What a nanobody needs at the limonene-1,2-epoxide hydrolase surface, one substitution at a time

The target is limonene-1,2-epoxide hydrolase from Actinomycetes, an enzyme that opens the epoxide ring of limonene epoxide to give a diol. Its sequence: MSVVRQNAVPQNDLEKLSLEFFDAWSRSDVEELLAYFAPDAVYHNVPLEPLKGTGEIQTFLEGYFSAVHLEIVTPLLATVGSTVLSERIDILTVAGRPPFDLPVAGVMTFNDSGAISEWRDYFDLGAAERGTGMIF

The binder is a nanobody, numbered sequentially along the chain shown. The starting sequence: EVQLVESGGGVVQPGGSLRLSCAASGSIFSILSRAWYRQAPGKQRELVALINSSGTTLSADSVKGRFTISRVNAKDTVYLQMNSLRPEDTALYYCYMRNRDGTIYEVYWGQGTLVTVSS

The predicted pose of the binder on its target:
Amino acid sequence: MSVVRQNAVPQNDLEKLSLEFFDAWSRSDVEELLAYFAPDAVYHNVPLEPLKGTGEIQTFLEGYFSAVHLEIVTPLLATVGSTVLSERIDILTVAGRPPFDLPVAGVMTFNDSGAISEWRDYFDLGAAERGTGMIF
Amino acid sequence: EVQLVESGGGVVQPGGSLRLSCAASGSIFSILSRAWYRQAPGKQRELVALINSSGTTLSADSVKGRFTISRVNAKDTVYLQMNSLRPEDTALYYCYMRNRDGTIYEVYWGQGTLVTVSS
Repeated sequence: MSVVRQNAVPQNDLEKLSLEFFDAWSRSDVEELLAYFAPDAVYHNVPLEPLKGTGEIQTFLEGYFSAVHLEIVTPLLATVGSTVLSERIDILTVAGRPPFDLPVAGVMTFNDSGAISEWRDYFDLGAAERGTGMIF
Repeated sequence: EVQLVESGGGVVQPGGSLRLSCAASGSIFSILSRAWYRQAPGKQRELVALINSSGTTLSADSVKGRFTISRVNAKDTVYLQMNSLRPEDTALYYCYMRNRDGTIYEVYWGQGTLVTVSS
């Protein structure tokens, strides 16, 4: 039995870039993902402390992919200026657990060069920890 | 649509080996990940091992050093080599695949292949 979910159809270049970025997470390639961020970008999983700059983001990604495989489905996108809003299902795969679907809302701002300058994700941290058995 | 067919399960003594296979057929476009899960009676289905499109793997601590996931993309087949089997490895083993077709994300599960490690 298959479960089918669908990405939004992007309405502009920033939404297309956002979907490409989200898709790249399934490859668990830290160098590939870092290339999307401005050097001074702020990546903030809102229940946690913000990560400032590509150095902190790199450390986070290395730790994250050592334990988690992530696939992201993005049913909704909207754009305000250079900011893309997303509603996603982050499918977290962690060893020894069933797959866990985490609903996430994201706010992602691009600079004039098309790099991510700020990214905030809003989600239920307790649900993520209970579902995966991990402490983030 | 994709179908996943597992094979290779059976009864084995502790310390033995088995090789599970999962062949995918149908409308396969972009495989995001392949995995093996297992479920013992009364227990939650758990990830045993995953391999993503880049070849990166994850494995449960309980099977590290004993089980190896691998794939042959030309055959749309994923394998689980299971060595040094223990009674606690007894479970129904399920093949798992995430497939992407344009904007559509699909999750597929096999029907399961039983592995019994007799004491």

Everything said here about structure and binding is computed; none of it has been measured.

The site has three parts. The first is the target's N-terminal strand, V3 to Q6, which runs on into N7. The binder's CDR3 lies beside it, and T103, Y105 and V107 share backbone-to-backbone H-bonds with N7, R5 and V3. The second is a mostly greasy patch of target residues A67, V68, H69 and T93, covered by binder residues L50 and L58 from CDR2. The third is polar and charged: target residues D23, S26, R27, S28 and E71. There, binder R100 forms a salt bridge with D23, R98 forms one with E71, and S33, N52 and S54 make H-bonds. Framework residues Y37, Q44, E46 and L47 cover the target loop from A95 to P99.

Each step changes the working design, meaning the best one so far.

1. The first substitution is I104->S, in CDR3. It scores level with the working design, which stays as it is. I104 rests its greasy side chain against target Q6; S104 replaces that with an H-bond to Q6, while neighbouring T103 loses its packing on N7. Q6 is polar but has a carbon chain too, so it can plausibly accept either kind of partner.

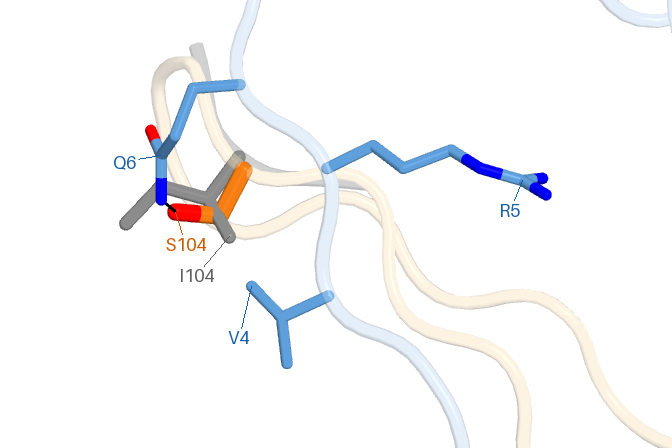
Close-up of I104->S, with the old side chain in gray, the new one in orange and target residues V4, R5 and Q6 in blue. Here and below, any dashes link polar atoms that lie close in one sampled model; the text counts only contacts that most of the models share.

2. Four substitutions go in together: L58->K in CDR2, and T103->V, I104->L and Y105->P in CDR3. The set scores far below the working design and is dropped. Before the change, L58 covers A67, V68 and H69, T103 H-bonds to Q6, and Y105 pairs backbone to backbone with R5 while reaching N7 and V73. The model finds no reliable placement for the variant, so its new contacts can't be read. A charge at 58 and a proline in the paired stretch are both plausible problems, but the set doesn't separate them.

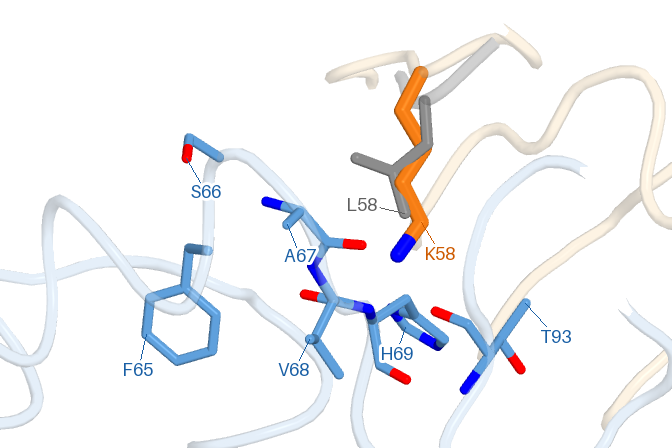
Close-up of L58->K, laid onto the earlier design's pose, with target residues F65, S66, A67, V68, H69 and T93.

3. Now L58->T stands alone. By the model it is much less likely to bind, and L58 is kept. The leucine sits over A67, V68 and H69; threonine is smaller and more polar, and the predicted pose is too uncertain to show what it touches. The likely reason is lost greasy cover. Since this single substitution is enough for a large drop, position 58 looks sensitive in its own right.

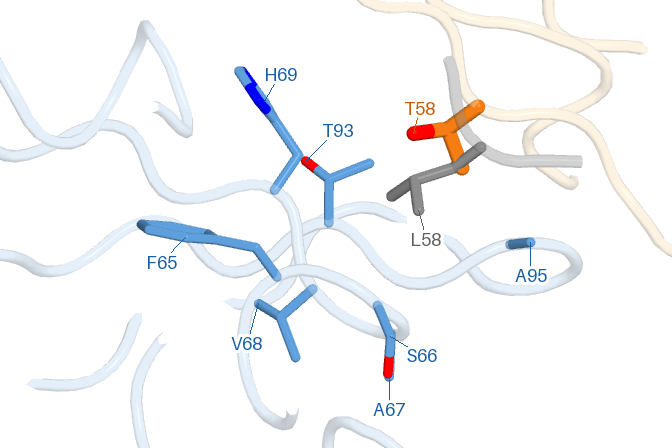
Close-up of L58->T, with target residues F65, S66, A67, V68, H69, T93 and A95.

4. Two CDR2 leucines change shape together, L50->I and L58->I. The predicted effect is close to nil, and the working design stands. I50 still packs on H69 and T93, and I58 still packs on A67, V68 and H69. Isoleucine is as greasy as leucine and about the same size, which probably explains why the patch tolerates the exchange.

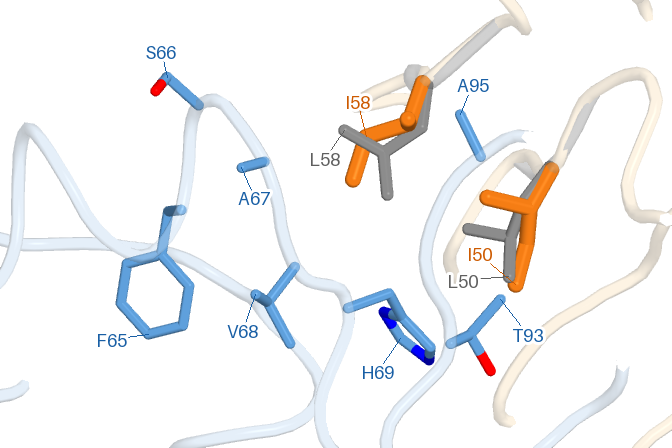
Close-up of L58->I and L50->I, with target residues F65, S66, A67, V68, H69, T93 and A95.

5. Next comes S54->L, at the CDR2 position facing target R27. It is predicted to bind more weakly, by a plain margin, and is not carried forward. S54 H-bonds to the backbone of R27 and packs on that residue; L54 keeps only the packing. Nearby, N52 picks up an H-bond to the backbone of R27 but loses S28 and its packing on H69, and L58 also lets go of H69. A greasy side chain is probably a poor match for this polar, charged corner.

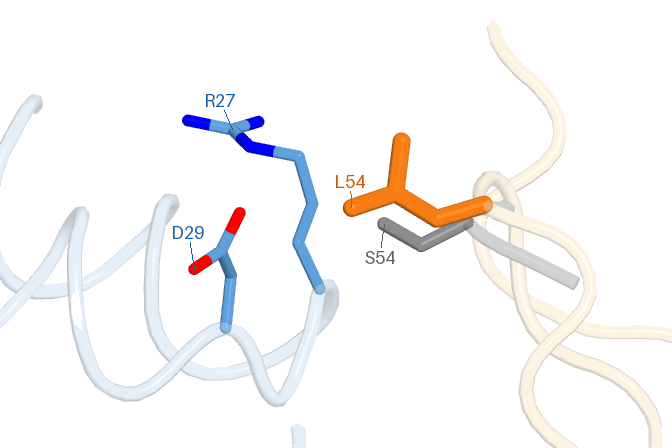
Close-up of S54->L, with target residues R27 and D29.

6. At the far end of CDR3, the substitution is Y108->E. It scores about the same as the working design, which is unchanged. Y108 packs on target S2, whereas E108 makes an H-bond to S2. Serine is small and polar, so it can meet either an aromatic face or a charged group, and one contact seems to stand in for the other.

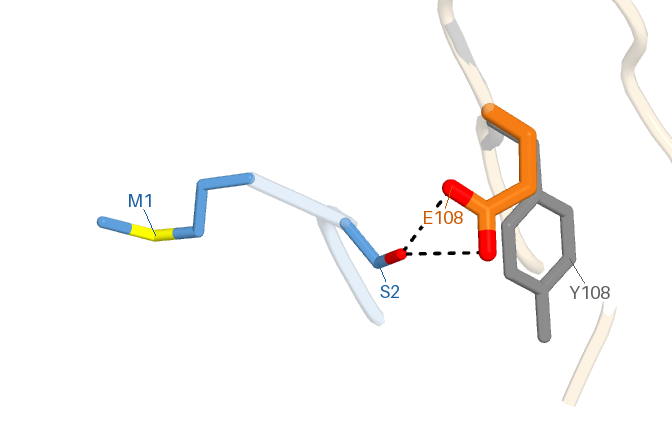
Close-up of Y108->E, with target residues M1 and S2.

7. Four substitutions arrive at once: S33->N in CDR1, S54->G and L58->Q in CDR2, and T103->L in CDR3. The set scores far below the working design and is set aside. N33 H-bonds to H69 and E71, so that position still engages the target. G54 loses S54's contacts with R27, and Q58 swaps the packing on A67, V68 and H69 for an H-bond to the backbone of A67. L103 keeps its backbone pairing with N7 and reaches V9, but gives up the H-bond to Q6. N52 also loses its contacts with S26 and H69. Polar glutamine over the greasy patch is a plausible culprit, though the others may share the blame.

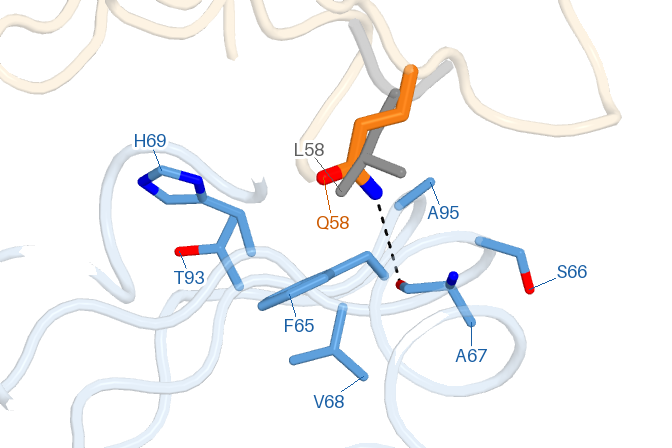
Close-up of L58->Q, with target residues F65, S66, A67, V68, H69, T93 and A95.

8. In CDR1, S33->K is tried alone. The predicted effect is strongly negative, so S33 remains. This serine packs on H69 and H-bonds to E71. A lysine might be expected to welcome E71's negative charge, yet the model can't place the variant dependably. Size is the likelier issue: lysine is much longer than serine, at a position already in close contact with the target.

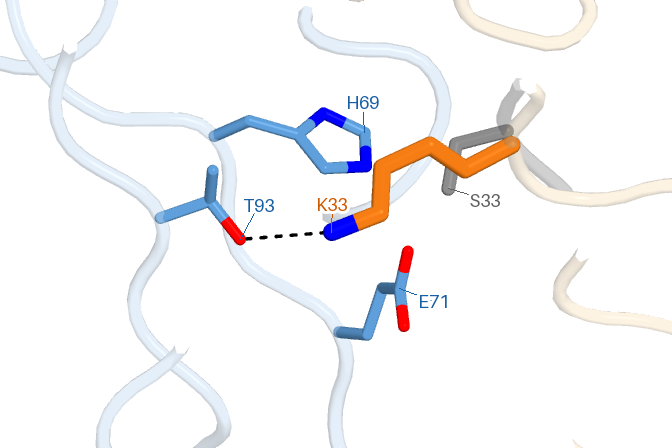
Close-up of S33->K, with target residues H69, E71 and T93.

9. Two CDR2 substitutions come as a pair, N52->V and S54->G. By the model the pair is far less likely to bind, and neither is kept. N52 H-bonds to S28 and to the backbone of S26 while packing on H69; S54 holds the backbone of R27. Valine and glycine have no side-chain group able to make those H-bonds, which may be the reason. The variant's own pose is unreliable, and the pair doesn't show which loss matters more.

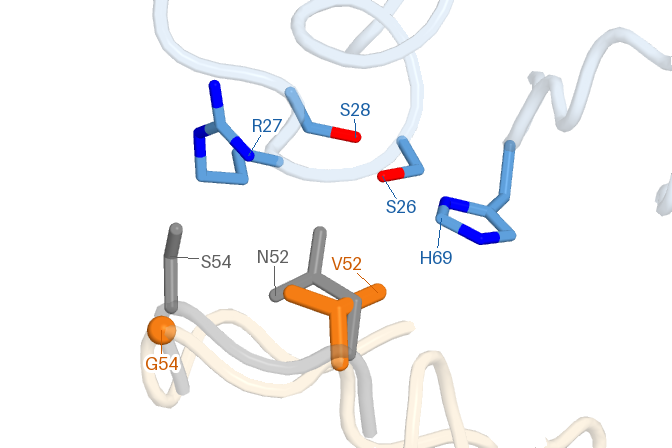
Close-up of N52->V and S54->G, with target residues S26, R27, S28 and H69.

10. S33->K returns, now joined by E106->V in CDR3. The pair scores far below the working design and is discarded. S33 again gives up its place against H69 and E71, while E106 had only slight contact with V3 and V4 to begin with. No trustworthy pose emerges. Lysine at 33 produced a large drop alone, so it could account for this result too, and nothing can be concluded about V106.

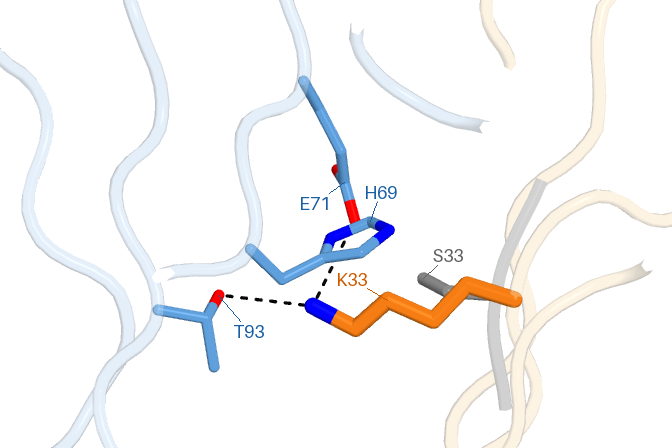
Close-up of S33->K, with target residues H69, E71 and T93.

11. Position 108 is revisited with Y108->W. This one scores above the working design, by a plain margin, and W108 is carried forward. The listed contact is the same before and after: the aromatic side chain packs on target S2. Tryptophan is larger and could cover more surface, but the contacts alone don't account for the gain.

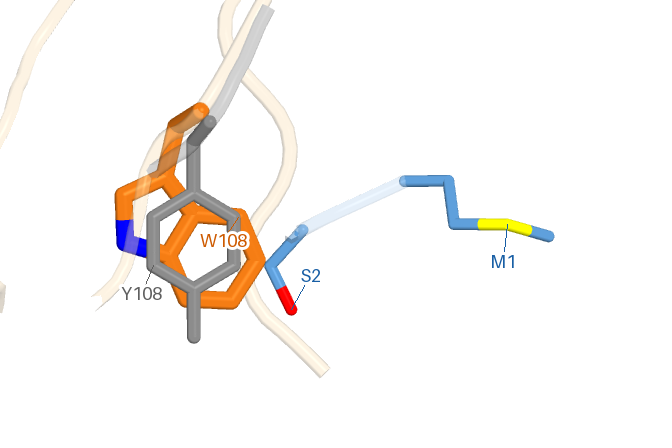
Close-up of Y108->W, with target residues M1 and S2.

12. On the W108 background, four substitutions are combined: S54->Y and T56->S in CDR2, T103->V and Y105->F in CDR3. The set is predicted to bind much more weakly and is rejected. Y54 packs on R27 and D29 but loses the H-bond to R27's backbone. S56 no longer reaches S28. V103 keeps its pairing with N7 but loses the H-bond to Q6, and F105 keeps its packing but loses the H-bond to the backbone of I72. Three H-bonds go together, a reasonable explanation for the set, though not for any one member.

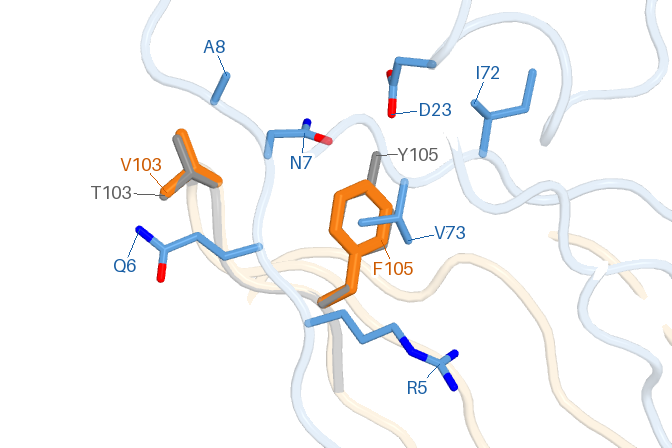
Close-up of Y105->F and T103->V, with target residues R5, Q6, N7, A8, D23, I72 and V73.

13. The next set is S33->R in CDR1, L58->Y in CDR2, and T103->Y and Y105->M in CDR3. It scores far below the working design, which is retained. The old residues cover H69 and E71 (S33), A67 to H69 (L58), Q6 and N7 (T103), and R5, N7, I72 and V73 (Y105). The new ones have no dependable placement. Arginine at 33 is again long and positively charged, like the lysine tried there, but with four changes the cause stays open.

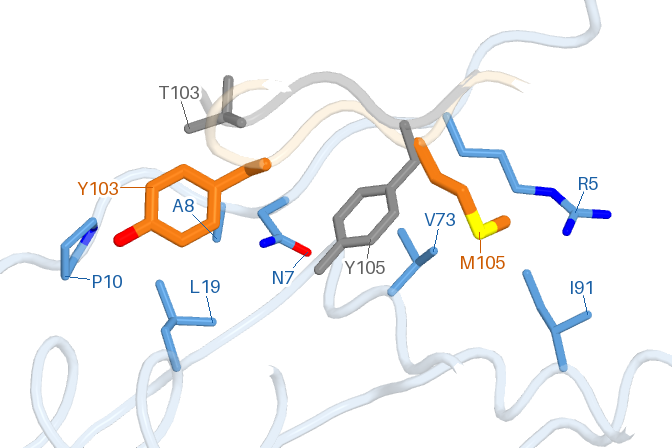
Close-up of Y105->M and T103->Y, laid onto the earlier design's pose, with target residues R5, N7, A8, P10, L19, V73 and I91.

14. Four more go in together: T56->K in CDR2, and R100->K, T103->R and E106->Y in CDR3. The set scores plainly above the working design, and all four are carried forward. K56 leaves S28 for F65, packing on it and H-bonding to its backbone. K100 preserves the salt bridge with D23. R103 gives up the H-bond to Q6 but packs on Q6, N7 and V9, and adds an H-bond to the backbone of N7. Y106 packs on V4, where E106 had little contact. Longer side chains with more reach may be the common thread; no single one can claim the credit.

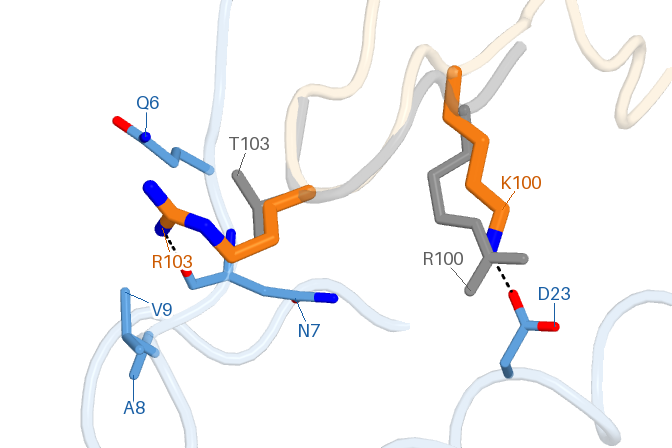
Close-up of T103->R and R100->K, with target residues Q6, N7, A8, V9 and D23.

15. From this updated design, the set is S59->N in CDR2, with Y96->F, K100->A and I104->L in CDR3. By the model it is far less likely to bind, and the working design stands. A100 has no charge, so the salt bridge with D23 disappears. F96 loses Y96's slight contact with P99, N59 grazes A95 just as S59 did, and L104 packs on both V4 and Q6. Framework contacts from Y37 to P98 and L47 to V94 also go. The lost charge pair is the clearest suspect, but it isn't isolated.

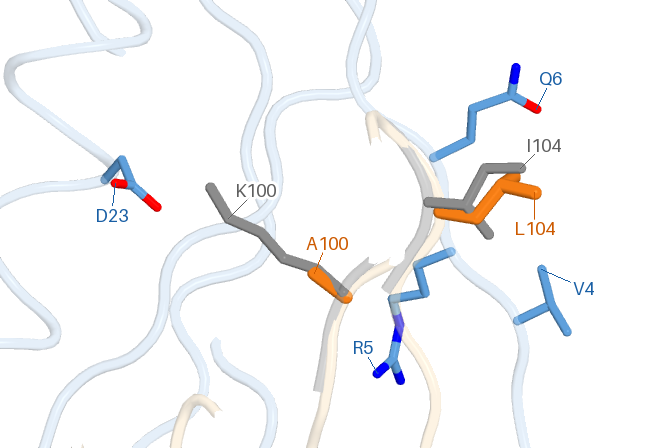
Close-up of I104->L and K100->A, with target residues V4, R5, Q6 and D23.

16. Two substitutions follow, F29->S in CDR1 and S54->K in CDR2. The predicted effect is positive, by a plain margin, and both are carried forward. Residue 29 has no clear target contact before or after. K54 trades the H-bond to R27's backbone for packing on R27, even though both side chains are positive. Meanwhile N52 takes up an H-bond to R27's backbone while giving up S28 and H69, and Y105 gains H-bonds to D23 and to the backbone of I72. Those new H-bonds may help, but the contacts don't settle which substitution matters.

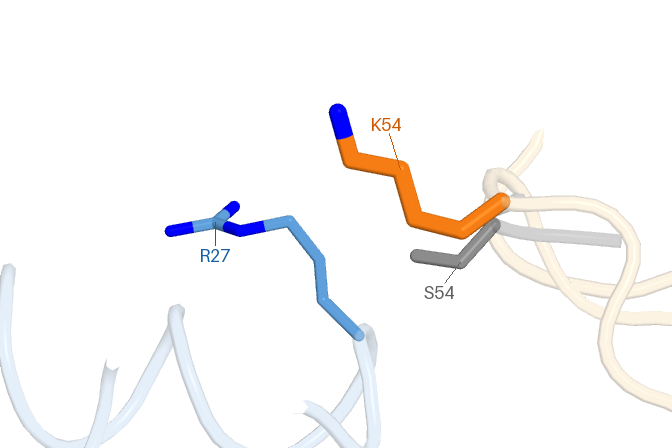
Close-up of S54->K, with target residue R27.

17. The last pair sits in CDR3: R98->G and Y106->V. It scores level with the working design, so R98 and Y106 stay. G98 loses the salt bridge with E71 and the packing on I91. V106 still packs on V4, as Y106 did. Y105 turns from N7 to E71, with an H-bond and packing there, and K100 adds an H-bond to the backbone of I72. These new contacts perhaps make up for the lost charge pair.

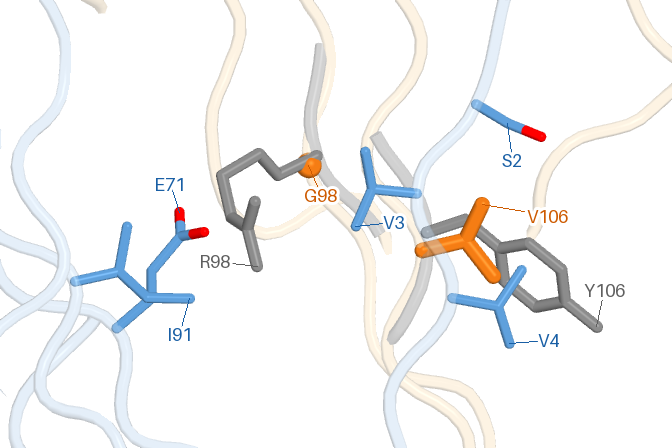
Close-up of Y106->V and R98->G, with target residues S2, V3, V4, E71 and I91.

The best design overall is therefore the one from step 16, predicted to bind far better than the start. It carries F29->S, S54->K, T56->K, R100->K, T103->R, E106->Y and Y108->W. Its sequence: EVQLVESGGGVVQPGGSLRLSCAASGSISSILSRAWYRQAPGKQRELVALINSKGKTLSADSVKGRFTISRVNAKDTVYLQMNSLRPEDTALYYCYMRNKDGRIYYVWWGQGTLVTVSS

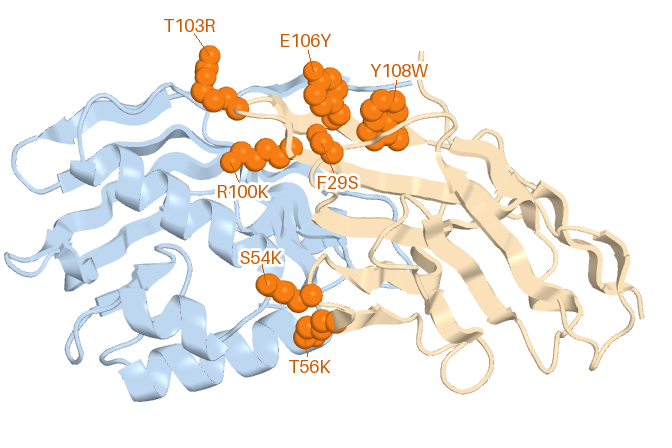
The whole final complex, with the target in pale blue, the binder in pale orange and the side chains that differ from the start as orange spheres.

What does this target want from a binder? The predictions favor a greasy, aliphatic residue at 58, over A67, V68 and H69. Isoleucine holds its place there, threonine alone brings a large drop, and lysine, glutamine and tyrosine appear only in sets that fail badly. Position 50, against H69 and T93, accepts leucine or isoleucine.

At 33, beside H69 and E71, they favor keeping the small serine and avoiding long, positive side chains: lysine alone is strongly unfavorable.

Near R27, leucine at 54 is a plain loss. Lysine there came in with a gain, but alongside F29->S, so its own share is unknown. N52 is best left able to H-bond, though valine was tested only in a pair.

Along the N-terminal strand, the predictions favor keeping Y105, whose side chain both packs and H-bonds; every replacement came in a losing set. R103 and Y106 arrived in a winning set, so they are reasonable choices rather than proven ones, and valine at 106 also seems tolerable. Position 104 takes isoleucine or serine. At 108, tryptophan is the clearest single gain, though its reason remains unclear.

For charge, a positive residue at 100 suits D23, and both arginine and lysine form that salt bridge. The salt bridge from R98 to E71 looks less essential, since glycine there, paired with Y106->V, cost nothing noticeable.